The target is a YchJ-like middle NTF2-like domain-containing protein from the PVC group.

Target sequence: MHQKCLCHSNKPYEDCCKPFHLETQYPDPVQLMRSRFSAYALGLVNYIIETTHKEHPDFKKDLDVWKEEIEFFCEATEFVNLKIMEKEIFQTQANVTFIAYLKQDGNSIKLFEKSLFLKENERWLYHSGQVELLK

Starting nanobody, numbered sequentially along the chain: QVQLVESGGGLVQAGGSLRLSCAASGFTLDIYDAWWYRQAPGKEREWVAAISPNGSLIWYADSVKGRFTISRDNAKNTVYLQMNSLKPEDTAVYYCNVKNIVFTSHFDSYWGQGTQVTVSA

Structure prediction before any mutation:
Amino acid sequence: MHQKCLCHSNKPYEDCCKPFHLETQYPDPVQLMRSRFSAYALGLVNYIIETTHKEHPDFKKDLDVWKEEIEFFCEATEFVNLKIMEKEIFQTQANVTFIAYLKQDGNSIKLFEKSLFLKENERWLYHSGQVELLK
Amino acid sequence: QVQLVESGGGLVQAGGSLRLSCAASGFTLDIYDAWWYRQAPGKEREWVAAISPNGSLIWYADSVKGRFTISRDNAKNTVYLQMNSLKPEDTAVYYCNVKNIVFTSHFDSYWGQGTQVTVSA
Repeated sequence: MHQKCLCHSNKPYEDCCKPFHLETQYPDPVQLMRSRFSAYALGLVNYIIETTHKEHPDFKKDLDVWKEEIEFFCEATEFVNLKIMEKEIFQTQANVTFIAYLKQDGNSIKLFEKSLFLKENERWLYHSGQVELLK
Repeated sequence: QVQLVESGGGLVQAGGSLRLSCAASGFTLDIYDAWWYRQAPGKEREWVAAISPNGSLIWYADSVKGRFTISRDNAKNTVYLQMNSLKPEDTAVYYCNVKNIVFTSHFDSYWGQGTQVTVSA
């Protein structure tokens, strides 16, 4: 029996995010957003770093410190659900708007984000996001 | 005005204890991960302890396990670091840092000004 992907696409992991996590394929912007969500849920810290654009402020951090901060967040957080709201994909940039349903210390968190992705050297990377916590 | 203020630092002899406090004003801590960092002269800043918003997850750096205890009191909007069995190598400026729970990074991050801890032999 195949496990459903933790990005909540309702597809088996093998047919959804696994090729991206193994880096045998490059995701489009929506697939990148989903594969980063499931990477957080699986604690795949290197995948998060490798898919983050160099202009992201976290690239100024000591790498070991950045990895441990991501790992702490992954361990402290349950990744409950993900819903894609909108997408706008252009040749070298894209916006993906989503709601992430998280749980931390028993508290439900509903996170709305409009994420910016940039394409460099034929690869999409996460650049930044406008984030809002919903009731 | 958003602010984090550390207090409780000072000079102490080896084997002694200090309790650091980090009080927040202008925002509430109850949705933030809280971290203590320290920086000794000529060294890179390193994390010491971390605590999740309700305290269900707590981490310590190996160098301080069993000697330091991080805690928080969200009703008082304050994070603490109890430091016992202090050693000269614990000498550093200690910084409080809080990170909002943000899916892709810990945006909306605030730092205190730091408090000096000096441990004499």

Every structure and binding effect described here is computed rather than measured.

## Round 1: All three CDRs

The binder takes I31→F, I51→D and S105→L. The original residues only graze the target: I31 at L133, I51 at F72, and S105 at Y40 and H56. In the complex, the combination is predicted to be affinity-reducing.

None gains a firm contact, and binder P53 loses its packing against target Q104. Position 51 usually faces into a nanobody's core, so a charge there may unsettle CDR2. The starting design remains the template, the best design so far.

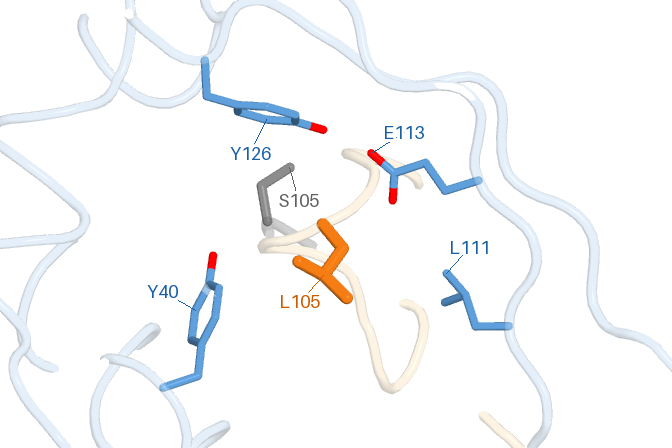
S105→L near target Y40, L111, E113 and Y126, with the old binder laid onto the new pose (old side chain gray, new orange, target blue). Only one of the repeated predictions is pictured each time, with dashes for its possible hydrogen bonds; only those that persist from model to model count as bonds in the text.

## Round 2: Around target F72

W35→Y, A50→D and S52→M alter binder residues that all rest against target F72. W35 also meets target E69, and S52 hydrogen-bonds to target D105. Relative to the template, predicted affinity decreases sharply.

No reliable pose emerges. Plausibly, a carboxylate is unwelcome beside an aromatic ring on an acidic helix, though the substitutions cannot be judged separately.

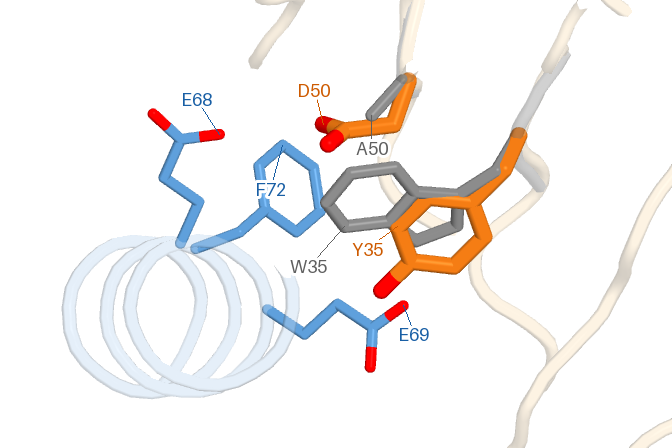
W35→Y and A50→D laid onto the earlier pose, beside target E68, E69 and F72.

## Round 3: Position 101

I101→T changes a CDR3 residue that lies against target F73, Q104 and I109. For this binder, the substitution is predicted to hinder binding.

Threonine keeps only target F73. The smaller, more polar side chain probably cannot span this largely hydrophobic patch, so the template keeps isoleucine.

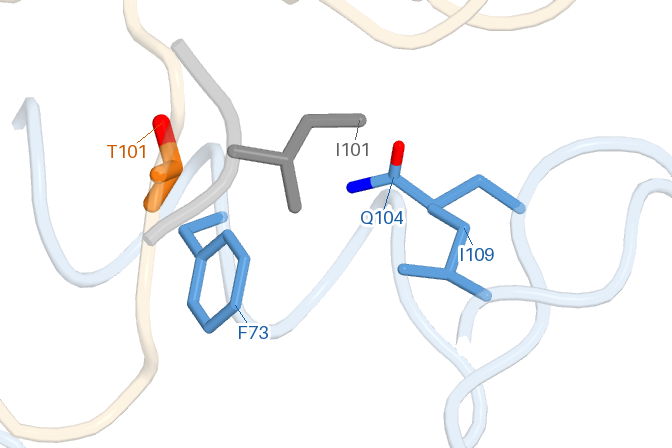
I101→T with target F73, Q104 and I109.

## Round 4: Positions 54, 102 and 103

Next come N54→D, V102→I and F103→W. Binder N54 hydrogen-bonds to target D105, V102 touches target V131, and F103 occupies a pocket lined by target F37, Y40, F79, F98 and L111. When the set is modeled, the complex is strongly destabilized.

Binder D54 bonds to target N107 but puts its negative charge beside target D105, which loses its bond to binder S52. W103 stays in the pocket without the backbone hydrogen bond to target Y40. Repulsion and the bulkier ring could both contribute, outweighing the added contact of I102 with target L111.

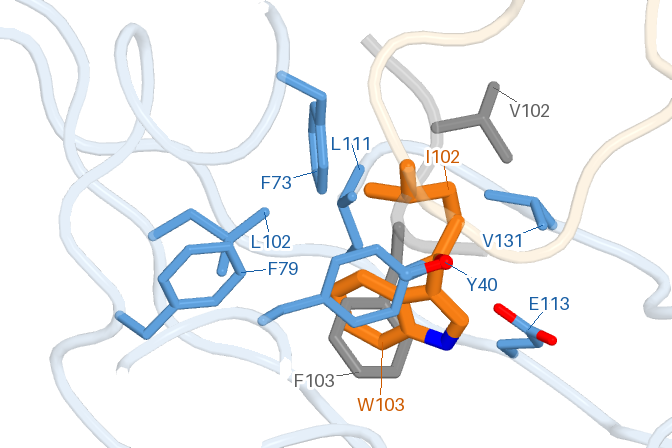
F103→W and V102→I among target Y40, F73, F79, L111 and V131.

## Round 5: Positions 55, 103 and 107

The substitutions are G55→R, F103→I and F107→S. Binder G55 skims target D105, F103 fills the pocket, and F107 has no lasting partner. Taken together, they appear in the model to disfavor binding heavily.

I103 trades target L111 for A100 and L102, while R55 and S107 make only glancing contacts. Binder W59 also comes off target E75. The contacts hardly explain so large a loss; perhaps the CDR2 turn needs glycine's flexibility.

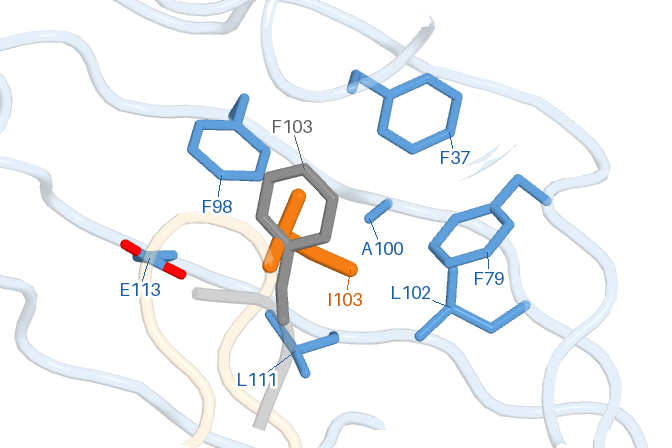
F103→I among target F37, F79, F98, A100, L102 and L111.

## Round 6: Positions 54, 56 and 103

N54→Q and S56→G replace binder residues that hydrogen-bond to target D105, and F103→V shrinks the pocket residue. This variant is expected to bind more strongly than the template, and takes its place.

Q54 and G56 both hold target D105 through their backbones. V103 contacts target F37, F98, A100 and L102, and its backbone bonds to target E113, leaving target Y40 to the backbones of binder T104 and S105. Binder I101 exchanges target I109 for L111, and I31 settles on target L133. Both loops may seat more comfortably, but no single substitution can claim the gain.

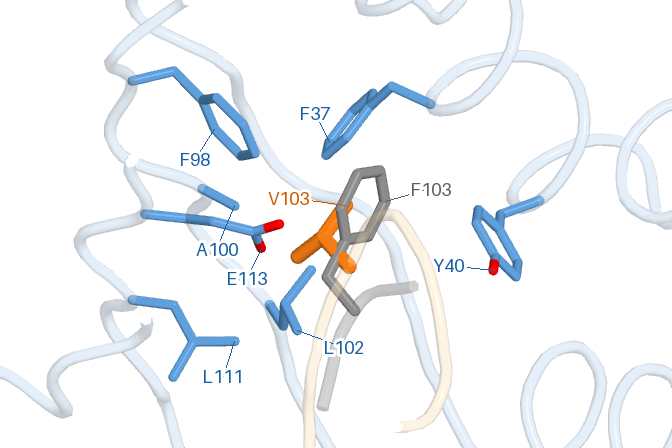
F103→V with target F37, Y40, F98, A100, L102 and E113.

## Round 7: Along CDR3

This round combines K99→D, T104→Y and S105→Q. Binder K99 forms a salt bridge with target E69, T104 hydrogen-bonds to target R36, Y40, E113 and Y126, and S105 to target Y40 and H56. For the computed complex, the change is severely affinity-reducing.

The nanobody adopts a different pose, with D99 against target N81, K83 and Y101, and Y104 and Q105 largely disengaged. Reversing the charge opposite target E69 while disturbing the hydrogen-bond network probably makes the original site untenable.

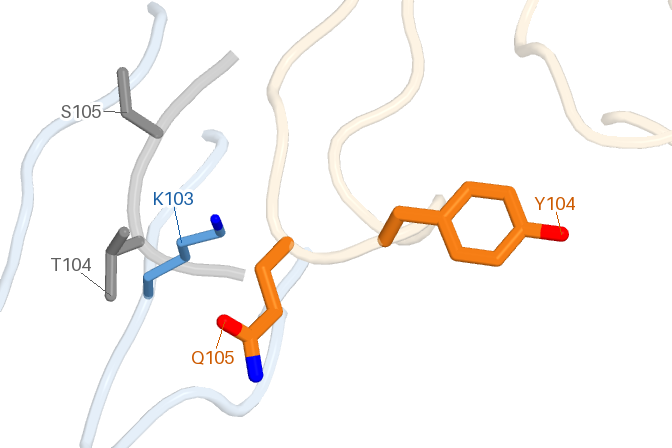
T104→Y and S105→Q with target K103, the old binder laid onto the new pose.

## Round 8: Position 107

F107→Y adds a hydroxyl to a binder ring that now lies on target H56, Y126 and S128. With the template as reference, predicted affinity is roughly maintained.

Tyrosine makes no persistent contact, and CDR3 backbone bonds from V103 to target E113 and from T104 to target Y40 disappear. That these losses cost so little suggests they are not essential. The template keeps phenylalanine.

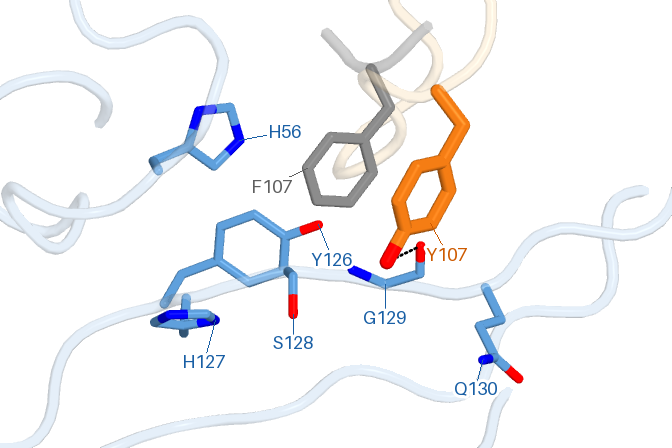
F107→Y near target H56, Y126 and S128.

## Round 9: Positions 31, 104 and 107

Here I31→F accompanies T104→Y and F107→N. Binder I31 touches target L133, T104 bonds to partners including target E113 and Y126, and F107 covers target H56, Y126 and S128. For this binder, the trio is predicted to hinder binding.

F31 adds target I109, but Y104 loses the threonine's network, N107 merely brushes target P57, and V103 withdraws from target F98 and A100. Tyrosine may be too large at 104 to let its neighbor seat properly.

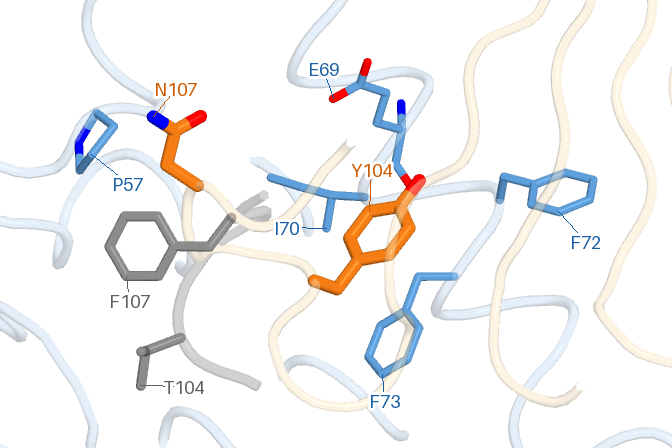
T104→Y and F107→N with target P57, E69, F72 and F73, the old binder laid onto the new pose.

## Round 10: Positions 33, 57 and 103

The binder receives D33→G, L57→F and V103→I. D33 leans on target F72, L57 on target F72, E75 and A76, and V103 sits in the pocket. Modeling these substitutions greatly destabilizes the complex.

G33 gives up its contact, F57 keeps the leucine's partners, and I103 meets target F37, Y40, F79 and L102. Hydrogen bonds vanish between binder W47 and target E68, and between binder T104 and target Y40 and Y126. Reshaping the surface around target F72 may shift the binder, although isoleucine could share the blame.

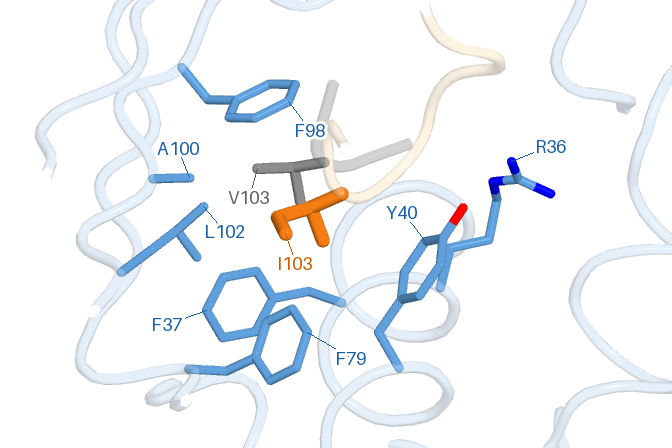
V103→I among target F37, Y40, F79, F98 and L102.

## Round 11: Positions 55, 57 and 107

G55→R, L57→W and F107→Q arrive together. The backbone of binder G55 now bonds to target D105, L57 lies along the target's F72 helix, and F107 contacts target H56, Y126 and S128. As a group, they appear to strongly disfavor binding in the prediction.

The variant cannot be placed with confidence. Since round 8 tolerates losing the contacts at 107, crowding in CDR2 seems the likelier cause.

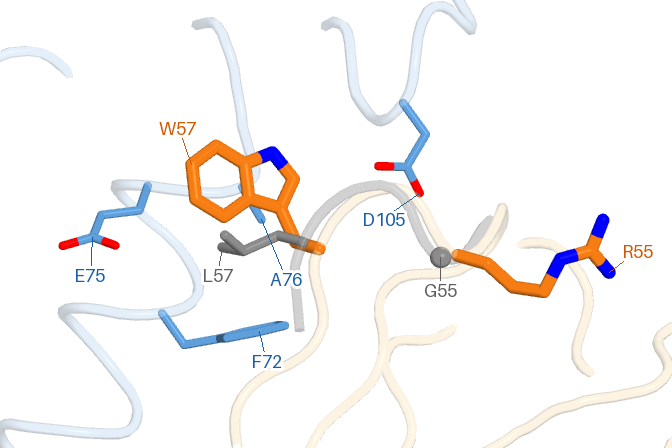
L57→W and G55→R with target F72, E75, A76 and D105.

## Round 12: Position 53

P53→T replaces a CDR2 proline resting against target Q104. The variant is expected to show stronger binding than the template, and is carried forward.

Threonine keeps that packing, hydrogen-bonds to target Q104 through its side chain, and makes backbone bonds to target Q104 and D105. Binder D33 also gains a bond to target Q104, while I101 returns from target L111 to I109. Proline has neither a hydroxyl nor a backbone NH, so better polar pairing with this target turn likely explains the gain.

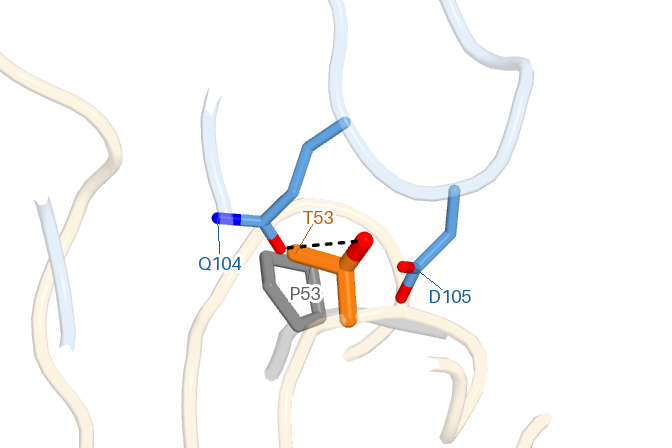
P53→T beside target Q104 and D105.

## Round 13: Positions 31, 57 and 103

The substitutions are I31→T, L57→T and V103→L. Binder I31 now only skims target L133, L57 contacts target F72, E75 and A76, and V103 touches target F37, Y40 and L102. In the complex, this is a predicted affinity-enhancing change, and all three enter the template.

L103 keeps the valine's partners and its backbone bond to target Y40 while reaching target F79, F98 and L111. T57 preserves the helix contacts, nearby binder W59 gains a hydrogen bond to target E75, and T31 is free of the target. Fuller occupation of the pocket is an attractive explanation, but leucine is not tested alone.

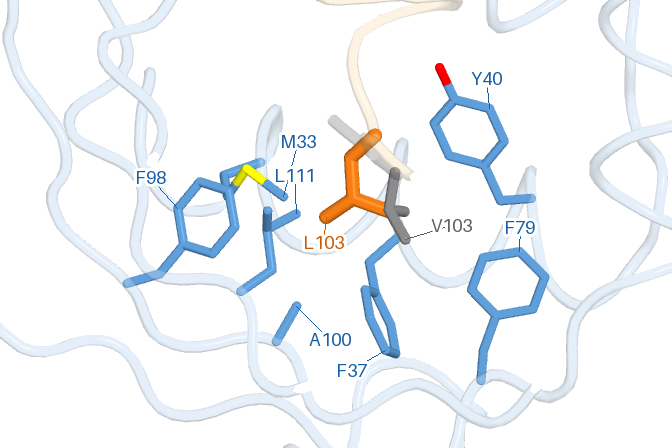
V103→L among target F37, Y40, F79, F98 and L111.

## Round 14: Position 104

T104→S removes a methyl group from a binder residue whose remaining steady partner is target Y126. Computed affinity stays near that of the template.

Serine rests on the same ring, so the methyl seems dispensable. Threonine is retained.

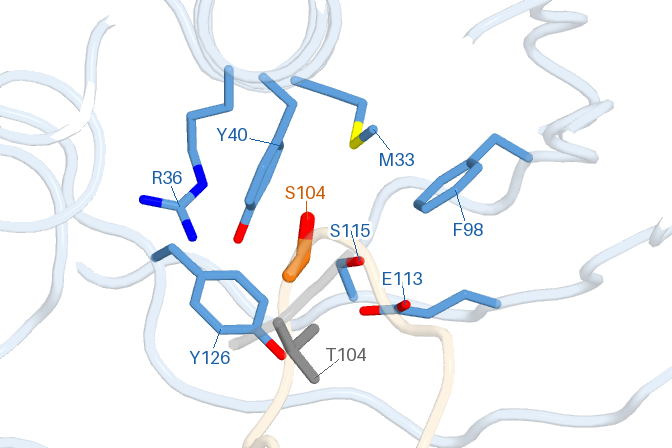
T104→S with target R36, Y40, E113 and Y126.

## Round 15: Positions 52, 56 and 105

This round brings S52→Y, G56→N and S105→Y. Binder S52 is tucked against target F72 and Q104 and, like G56, bonds to target D105; S105 now hydrogen-bonds to target D58 and W66. The set is predicted to hinder binding severely.

There is no trustworthy pose to inspect. Tyrosines probably overfill spaces where serines make close polar contacts, and asparagine may strain the turn.

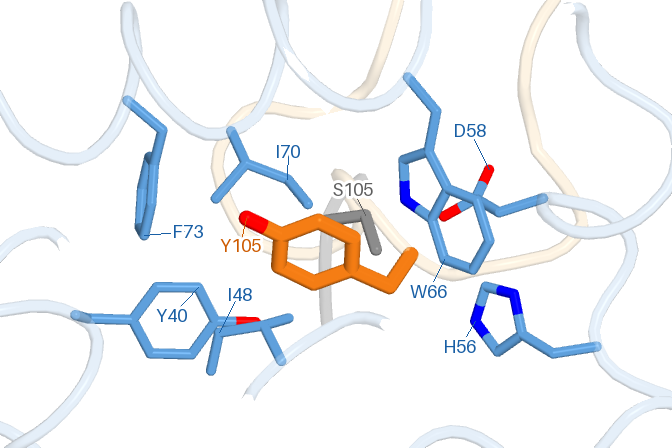
S105→Y near target Y40, H56, D58 and W66.

## Round 16: Within CDR2

S52→Y, T53→H and G55→R each replace a binder residue that hydrogen-bonds to target D105, and the first two also touch target Q104. When they are modeled, the complex is greatly destabilized, so the template stands.

Again no dependable pose results. Three bulky side chains presumably keep the CDR2 backbone from approaching the target turn.

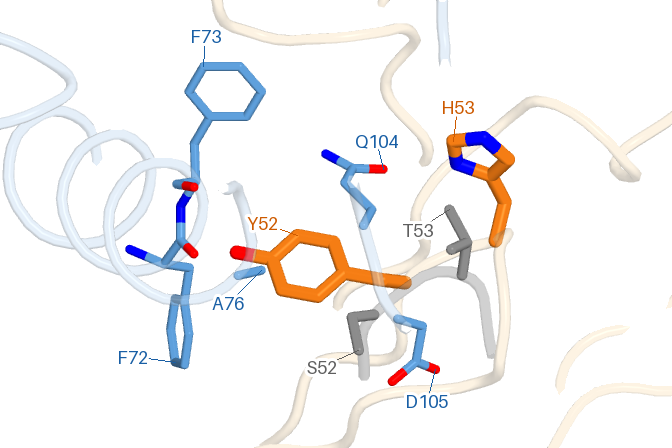
S52→Y and T53→H with target F72, Q104 and D105.

## What this target wants

The best design comes from round 13 and is predicted to bind far better than the start, with a confidently modeled interface. It carries I31→T, P53→T, N54→Q, S56→G, L57→T and F103→L, the last by way of valine.

Final sequence: QVQLVESGGGLVQAGGSLRLSCAASGFTLDTYDAWWYRQAPGKEREWVAAISTQGGTIWYADSVKGRFTISRDNAKNTVYLQMNSLKPEDTAVYYCNVKNIVLTSHFDSYWGQGTQVTVSA

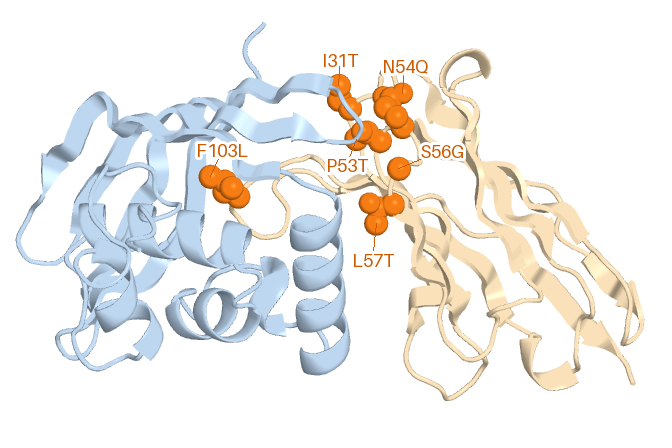
The final complex, with the target pale blue, the binder pale orange and the side chains that differ from the start as orange spheres.

Against the target helix bearing E68, E69 and F72, the predictions favor keeping binder D33, W35, A50 and W59 around the exposed phenylalanine, with leucine or threonine at 57. Binder Y37, W47 and K99 supply hydrogen bonds and a positive charge for the glutamates.

At target Q104 and D105, they favor a compact CDR2 with an accessible backbone: serine at 52, threonine at 53, a neutral amide at 54, and glycines at 55 and 56. P53→T is the only gain traced to a single substitution.

In CDR3, they favor isoleucine over threonine at 101, a hydrophobic residue at 103 for the aromatic pocket (leucine in the best design), and small hydroxyl-bearing residues at 104 and 105. Contacts from binder positions 31 and 107 appear optional.

The predictions disfavor variants with new acidic residues at binder positions 50, 51, 54 or 99, bulky residues at 52, 55, 104 or 105, aromatics at 57, or tryptophan or isoleucine at 103. These warnings all come from combined substitutions, so each is tentative for any one position.